The target is a beta-lactamase from Streptomyces.

Target sequence: MIPMAQYKSARAEAEHTAALLRAALIRAGIPGNDAVRVCALVSGKGRAYVEVGTFPLSSVVKLLNALPLALVTDDHEDGPTLPAEAFG

Starting binder sequence: GKNKIVFDVEAQPLPEEPDYVLLTIQLMIFNENEYLIDSDALPNLQFKKKDAKKELIKIIKRLMKKYKKYGLDDEFKEVIKEVKQ

Co-folded model of the target and the binder:
Amino acid sequence: MIPMAQYKSARAEAEHTAALLRAALIRAGIPGNDAVRVCALVSGKGRAYVEVGTFPLSSVVKLLNALPLALVTDDHEDGPTLPAEAFG
Amino acid sequence: GKNKIVFDVEAQPLPEEPDYVLLTIQLMIFNENEYLIDSDALPNLQFKKKDAKKELIKIIKRLMKKYKKYGLDDEFKEVIKEVKQ
Repeated sequence: MIPMAQYKSARAEAEHTAALLRAALIRAGIPGNDAVRVCALVSGKGRAYVEVGTFPLSSVVKLLNALPLALVTDDHEDGPTLPAEAFG
Repeated sequence: GKNKIVFDVEAQPLPEEPDYVLLTIQLMIFNENEYLIDSDALPNLQFKKKDAKKELIKIIKRLMKKYKKYGLDDEFKEVIKEVKQ
């Protein structure tokens, strides 16, 4: 059961989060034409979500390089520190 | 009681291609008690800015036809009038 007020609240939340994600992608070096495709939507069940679409490989590499510790693990399982599984 | 719509359009200029815009369209259909009974979404539709109004009107006309069973023709026609202004 999805009342109109819930739709409007979910849309506002999605718009806010989409704006933060666009800004973060731009800070990571992703071109503006790619970042602008991040947009807010609300599902038919009233859930907020953010459409991110498809990025060129070069933009995905920039995103990968901007993510903290999760991308620097390169050792065997008995080696040094892994990210705390928090990303996974 | 009468069904109603919420019709949300976002337009985002392409910063590196200033003649173009992305339109994201969200249609929500509510019953007389304001509960959701149907919806549609058309994200990131790319048009030249000079064509965007015309293309948006075409899309609204398609949505009016697609959702004709809900008796919303007058509501869609009002949206078209506002877009033309």

Nothing here is measured in a laboratory: the structures and the effect of each change are computer predictions.

What the L22I variant does to predicted binding, relative to the template (the best design so far, here the starting binder), is essentially nothing. Leu22, on the binder's second strand, rests against target Val36 and Arg37. Isoleucine, which branches closer to the backbone, only grazes them. The looser fit seems tolerable with a side chain that is still hydrophobic, and the template keeps leucine.

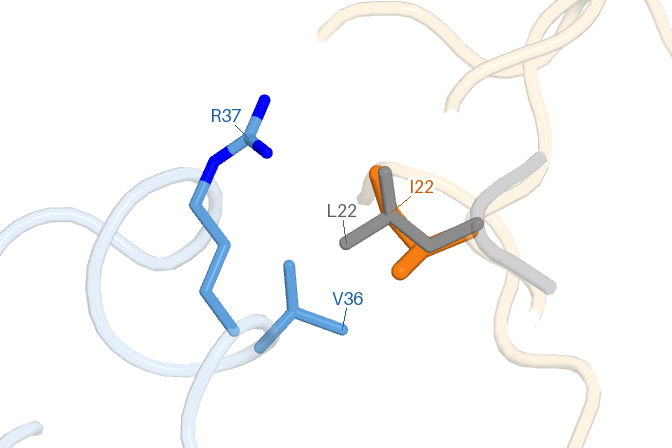
L22I beside target Val36 and Arg37, with the old side chain gray, the new one orange and target residues blue. These views use one predicted model apiece and draw its polar contacts as dashes; some don't hold up in repeat predictions, and the text doesn't count them.

Checked in silico, E16F looks like a large downgrade in predicted binding. Glu16, in a binder loop, hydrogen bonds to the backbone of target Gly32 and lies against target Asn33, which it also holds through its own backbone. With phenylalanine, the binder cannot be placed reliably on the target. A bulky, nonpolar ring probably suits this polar site poorly, and Glu16 stays.

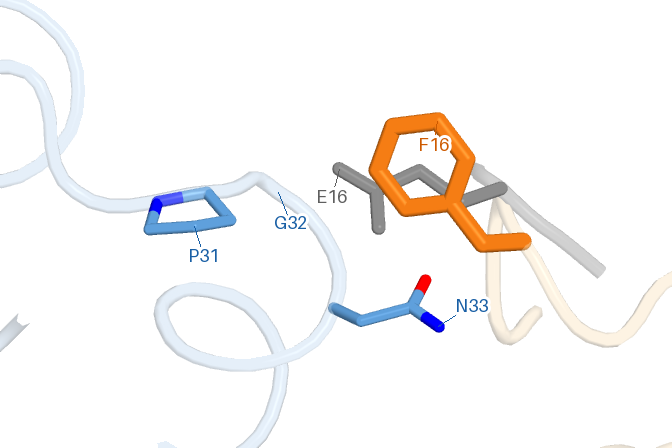
E16F beside target Pro31, Gly32 and Asn33.

For the variant E34Y/Y35V/A41F, the computed verdict is strongly destabilizing for binding. In the template, binder loop residue Glu34 pairs backbone to backbone with target Met4, and its neighbor Tyr35 covers target Met1 and Pro3. Ala41, on the binder's third strand, just reaches target Leu41. The variant has no dependable bound structure and is dropped. Lost cover at position 35 or crowding at 41 could contribute, but the three changes cannot be separated.

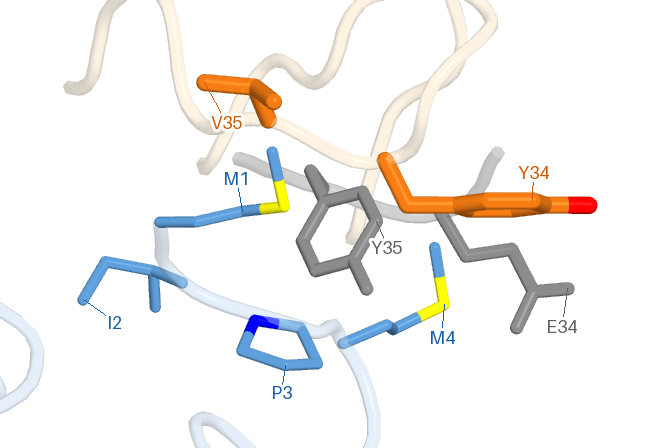
E34Y/Y35V with target Met1, Ile2, Pro3 and Met4.

What is modeled in this case is P15I/F30V/S39P, and it appears to impair binding severely. The binder's loop residue Pro15 sits against target Gly32, Asn33 and Val36, its second-strand Phe30 against target Met4 and Tyr7, and its third-strand Ser39 lightly against target Gly44. The new contacts are too uncertain to read. A looser loop, a smaller hydrophobic surface and a strand disturbed by proline are all possible causes. The template is unchanged.

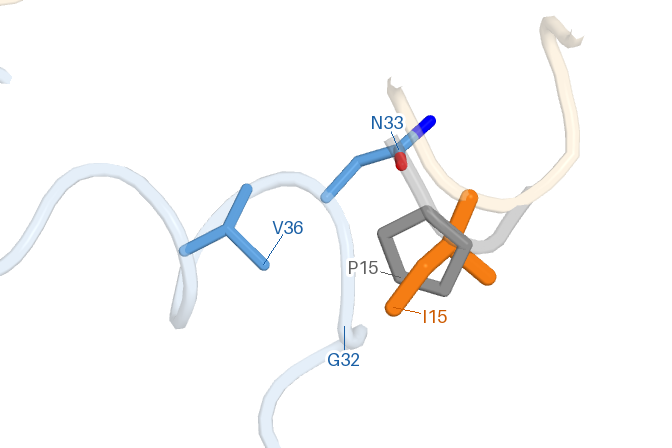
P15I near target Gly32, Asn33 and Val36.

With K4Y/L22E/S39T, predicted binding is weakened relative to the template. Lys4, on the binder's first strand, has no consistent partner, and binder Ser39 only brushes target Gly44, whereas binder Leu22 lies on target Val36 and Arg37. Placing a carboxylate against valine may be costly even with an arginine nearby. That remains a guess, since three residues change and no clear docking emerges. None is kept.

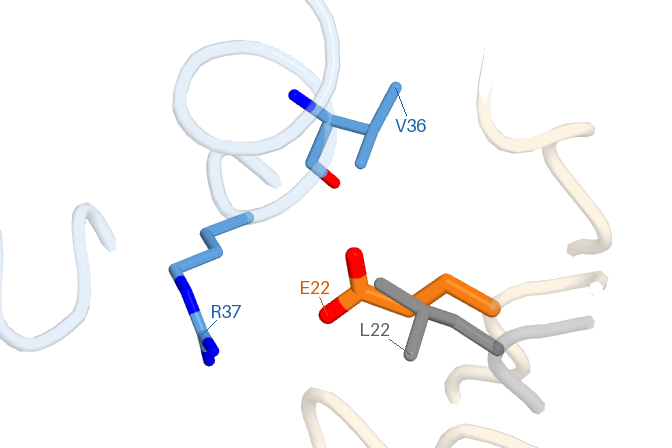
L22E beside target Val36 and Arg37.

What the N44M variant does to predicted binding is reduce it sharply. Asn44, in a binder loop, leans on target Arg37 and hydrogen bonds to its backbone. Methionine is longer and lacks the amide, and the variant finds no convincing position on the target. This single change suggests that a short polar group reaching the target's main chain matters here, and the template retains Asn44.

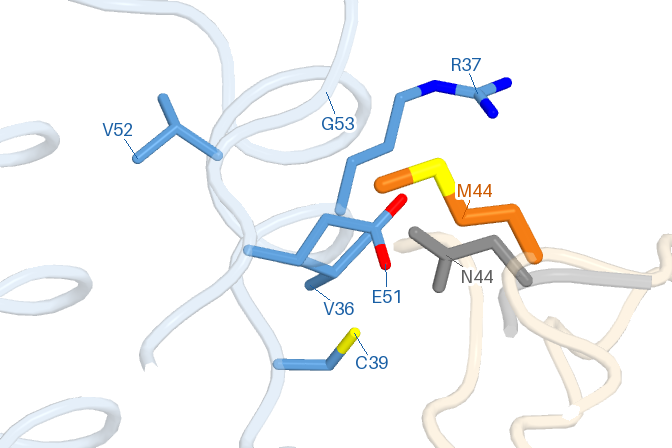
N44M among target Val36, Arg37, Cys39 and Glu51.

Examined in silico, E16Y looks like a downgrade in predicted binding. Binder Tyr16 preserves the backbone hydrogen bond and the packing with target Asn33, but loses the bond that glutamate makes to target Gly32. Both aromatic residues thus fare worse than glutamate, perhaps because of their bulk or the missing negative charge. Tyrosine is the less damaging of the two, but it too is set aside.

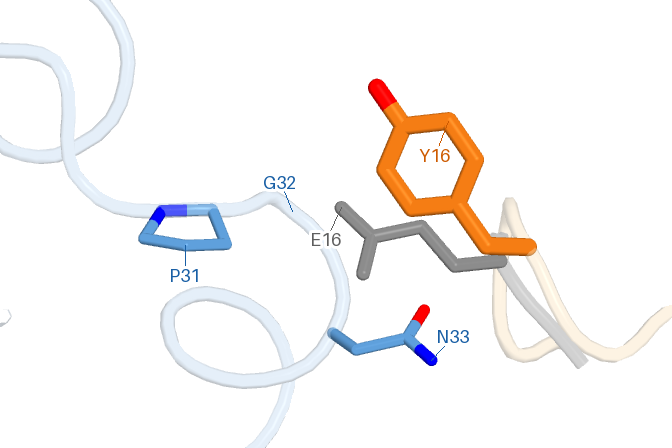
E16Y with target Pro31, Gly32 and Asn33.

For the change D8H, the computed verdict is stabilizing for binding. Asp8, on the binder's first strand, forms a salt bridge with target Arg11 and a hydrogen bond with target Tyr7. Histidine gives up both, but still lies against Arg11 and hydrogen bonds to it. The contacts alone do not explain the gain, although a largely neutral ring may be easier to bury than a carboxylate. His8 enters the template.

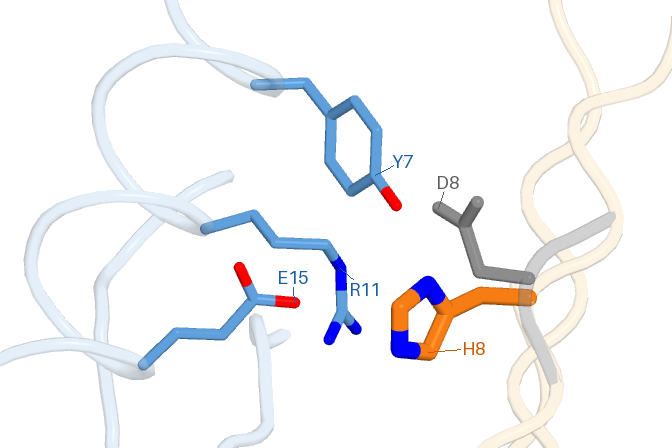
D8H near target Tyr7, Arg11 and Glu15.

What is modeled next is Q26F, and it appears to impair binding greatly. Gln26, on the binder's second strand, hydrogen bonds to target Arg11 and to the backbone of target Val42 while touching target Leu41. Phenylalanine can make neither bond, and no trustworthy complex results. The site probably needs a polar side chain able to satisfy the target's strand backbone, and the change is discarded.

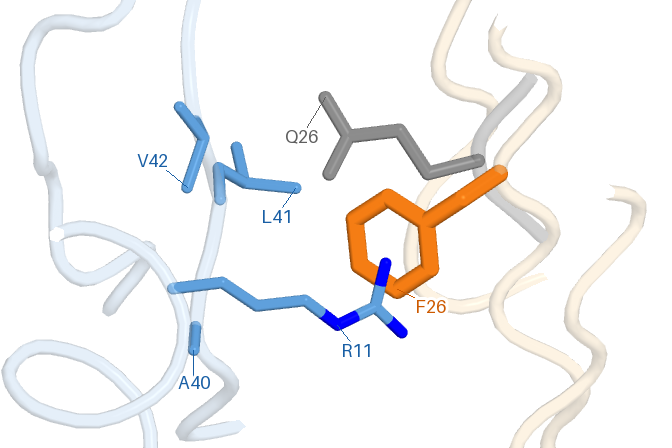
Q26F among target Arg11, Ala40, Leu41 and Val42.

With F30L, predicted binding is much weakened relative to the template. Binder Phe30 nestles against Met4 and Tyr7 on a target helix, and with leucine the binder's placement becomes uncertain. Since leucine is also hydrophobic, the likely requirement is the size or flat aromatic face of phenylalanine. The earlier variant containing F30V is consistent with this reading. Phe30 remains.

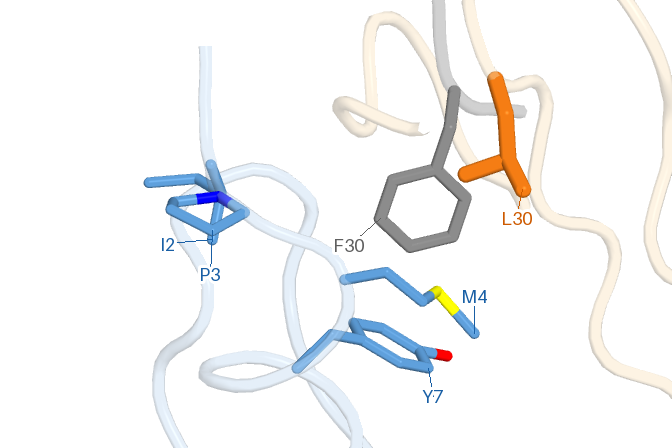
F30L beside target Ile2, Pro3, Met4 and Tyr7.

What the V6D/D40E/A41D variant does to predicted binding is reduce it steeply. In the template, the binder's first-strand Val6 touches target Tyr7. On its third strand, Asp40 has no regular partner and Ala41 skims target Leu41. The variant adds two negative charges where nonpolar residues stood, but it yields no reliable arrangement in which to inspect them. No single change can be blamed, and the template stands.

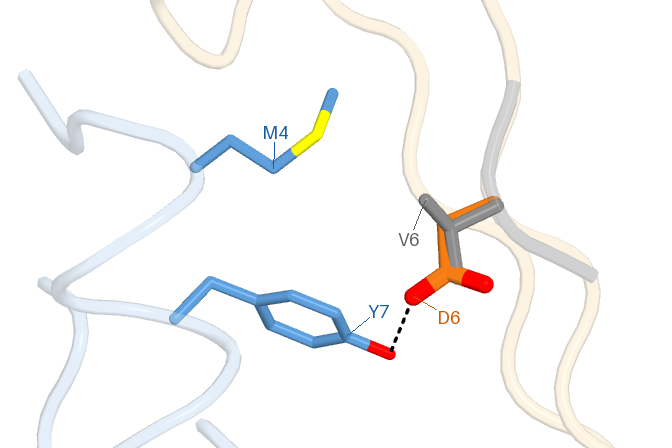
V6D near target Met4 and Tyr7.

Checked in silico, Q12L/A41D looks like a step down in predicted binding. On the binder's first strand, Leu12 settles against target Val36, which glutamine hardly reaches. At binder position 41, a faint contact shifts from target Leu41 to Val42, and elsewhere binder Glu16 loses a hydrogen bond to target Asn33. An aspartate beside hydrophobic residues may outweigh the closer packing, though neither change is tested alone. The pair is not adopted.

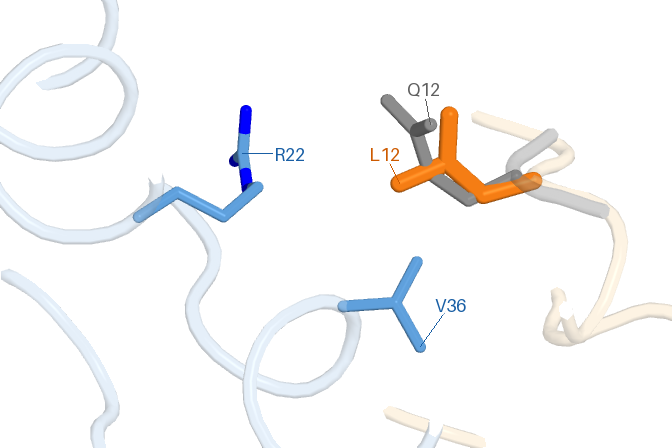
Q12L with target Arg22 and Val36.

For M28G, the computed verdict is stabilizing for binding. Met28, on the binder's second strand, lies against target Tyr7 and Val42. Glycine surrenders that packing, and its backbone hydrogen bonds to Tyr7 instead. Binder Val6 now reaches target Lys8, and binder His8 touches and hydrogen bonds to target Glu15. In exchange, binder Gln26 loses its bond to target Arg11, and binder Leu36 leaves target Gly44. Removing the side chain may let the sheet sit more favorably against the target helix. Gly28 is carried forward.

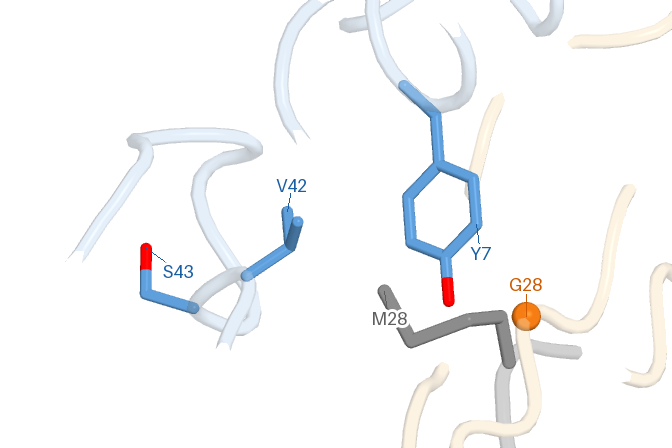
M28G beside target Tyr7, Val42 and Ser43.

What is modeled here is E16D, and it appears to leave binding about the same. Binder Asp16 keeps the backbone bond and packing with target Asn33, but loses the side-chain hydrogen bonds to target Gly32 and Asn33. Target Val36 meanwhile trades contact with binder Pro15 for binder Gln12. Those hydrogen bonds therefore seem dispensable, which points to size or charge as the trouble with the aromatics. The template keeps Glu16.

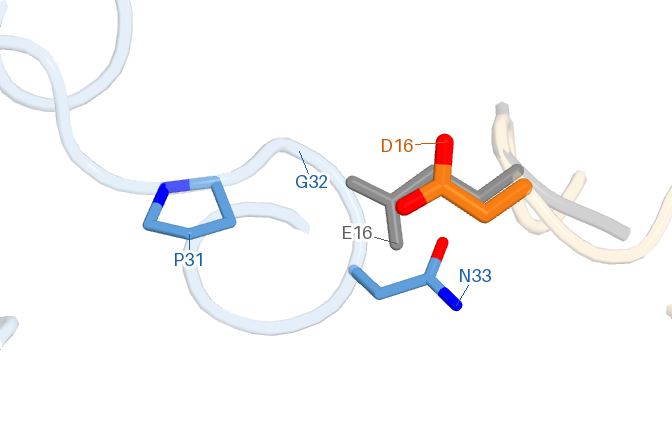
E16D near target Pro31, Gly32 and Asn33.

With V6D/Q12L, predicted binding is improved relative to the template. Binder Val6 touches target Met4, Tyr7 and Lys8; aspartate keeps the Lys8 contact and forms salt bridges with target Lys8 and Arg11. Binder Leu12 rests on target Arg22 and Val36, which glutamine only brushes. Binder Glu10 also meets target Glu15, while binder His8 loses its hydrogen bond to Arg11. Charge pairing and fuller packing may both help, and both changes join the template. Each appears earlier in a poorer variant containing A41D, which casts suspicion on that change, although the template has since gained Gly28.

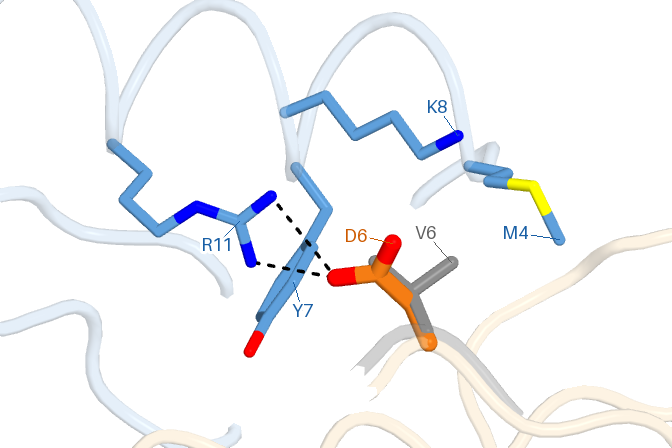
V6D among target Met4, Tyr7, Lys8 and Arg11.

What the Q26N/S39G/Q46K variant does to predicted binding is improve it. Binder Asn26 holds the same partners as glutamine with a shorter side chain, touching target Arg11 and Leu41 and bonding to the backbone of target Ala40 and Val42. Binder Gly39 loses serine's bond to the backbone of target Gly44, and Lys46, on the binder's fourth strand, loses glutamine's bond to target Arg37.

Elsewhere, binder Asp6 and Leu14 gain contact with target Tyr7 and Val36, respectively, and binder Glu17 hydrogen bonds to target Asn33. Binder His8 and Pro15 lose their packing against target Glu15 and Val36. The local contacts do not explain the gain, which may reflect a small resettling of the interface. All three changes are kept, with none credited individually.

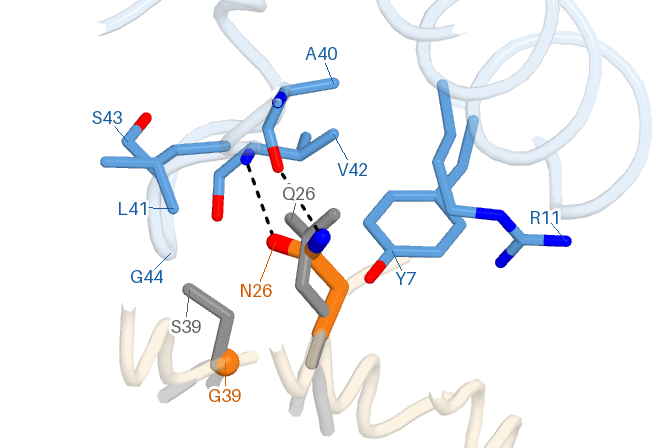
Q26N/S39G with target Arg11, Ala40, Leu41, Val42 and Gly44.

Examined in silico, Y35F looks like a wash for predicted binding. Phenylalanine in this binder loop covers target Met1 and Pro3 just as tyrosine does, although binder Pro15 slips away from target Asn33. The ring seems to supply the contact, with little help from the hydroxyl. Tyr35 stays in the template.

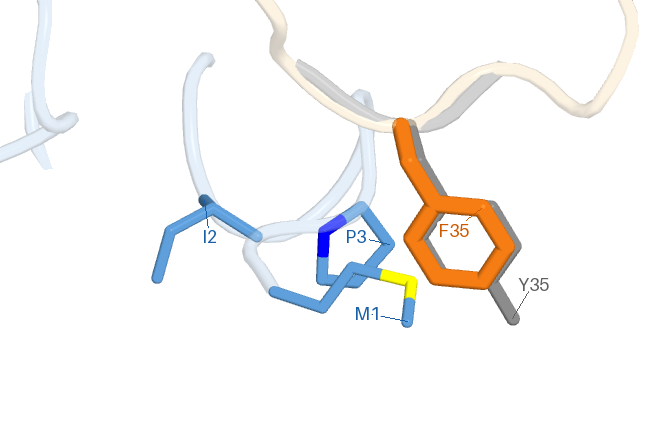
Y35F beside target Met1, Ile2 and Pro3.

The best design overall carries V6D/D8H/Q12L/Q26N/M28G/S39G/Q46K. Its predicted binding is far better than that of the starting binder, and its interface is modeled with confidence.

Final binder sequence: GKNKIDFHVEALPLPEEPDYVLLTINLGIFNENEYLIDGDALPNLKFKKKDAKKELIKIIKRLMKKYKKYGLDDEFKEVIKEVKQ

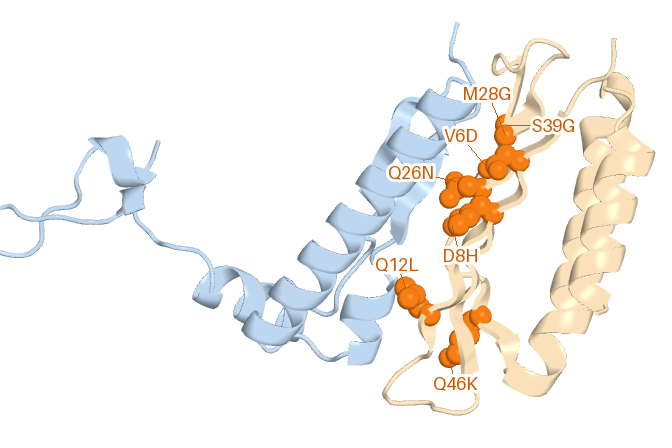
The whole final complex, with the target pale blue, the binder pale orange and side chains that differ from the start as orange spheres.

Along the target helix bearing Lys8, Arg11 and Glu15, the predictions favor complementary polar groups on the binder: aspartate at position 6 to pair with the two bases, and histidine at 8 to lie on Arg11 and bond to Glu15. Binder Glu10 forms a salt bridge with target Arg22, though it sits near the like charge of Glu15. Facing target Tyr7, glycine is preferred to methionine at binder position 28, while position 30 favors phenylalanine over a smaller aliphatic residue.

Where the target offers its backbone, the predictions favor amides, with binder Asn26 bonding to target Ala40 and Val42 and binder Asn44 to target Arg37. The binder loop at 34 to 36 pairs with the backbone of target Ile2 and Met4, and either tyrosine or phenylalanine serves at 35. Around target Val36, the favored design places hydrophobic side chains at binder positions 12, 14 and 22, and beside target Asn33 either acidic residue suits binder position 16.

The predictions argue against aromatic residues at binder position 16, nonpolar replacements for the amides at 26 and 44, and loss of the ring at 30. Acidic residues at 22 and 41 also look unfavorable, though that evidence comes only from variants with several changes.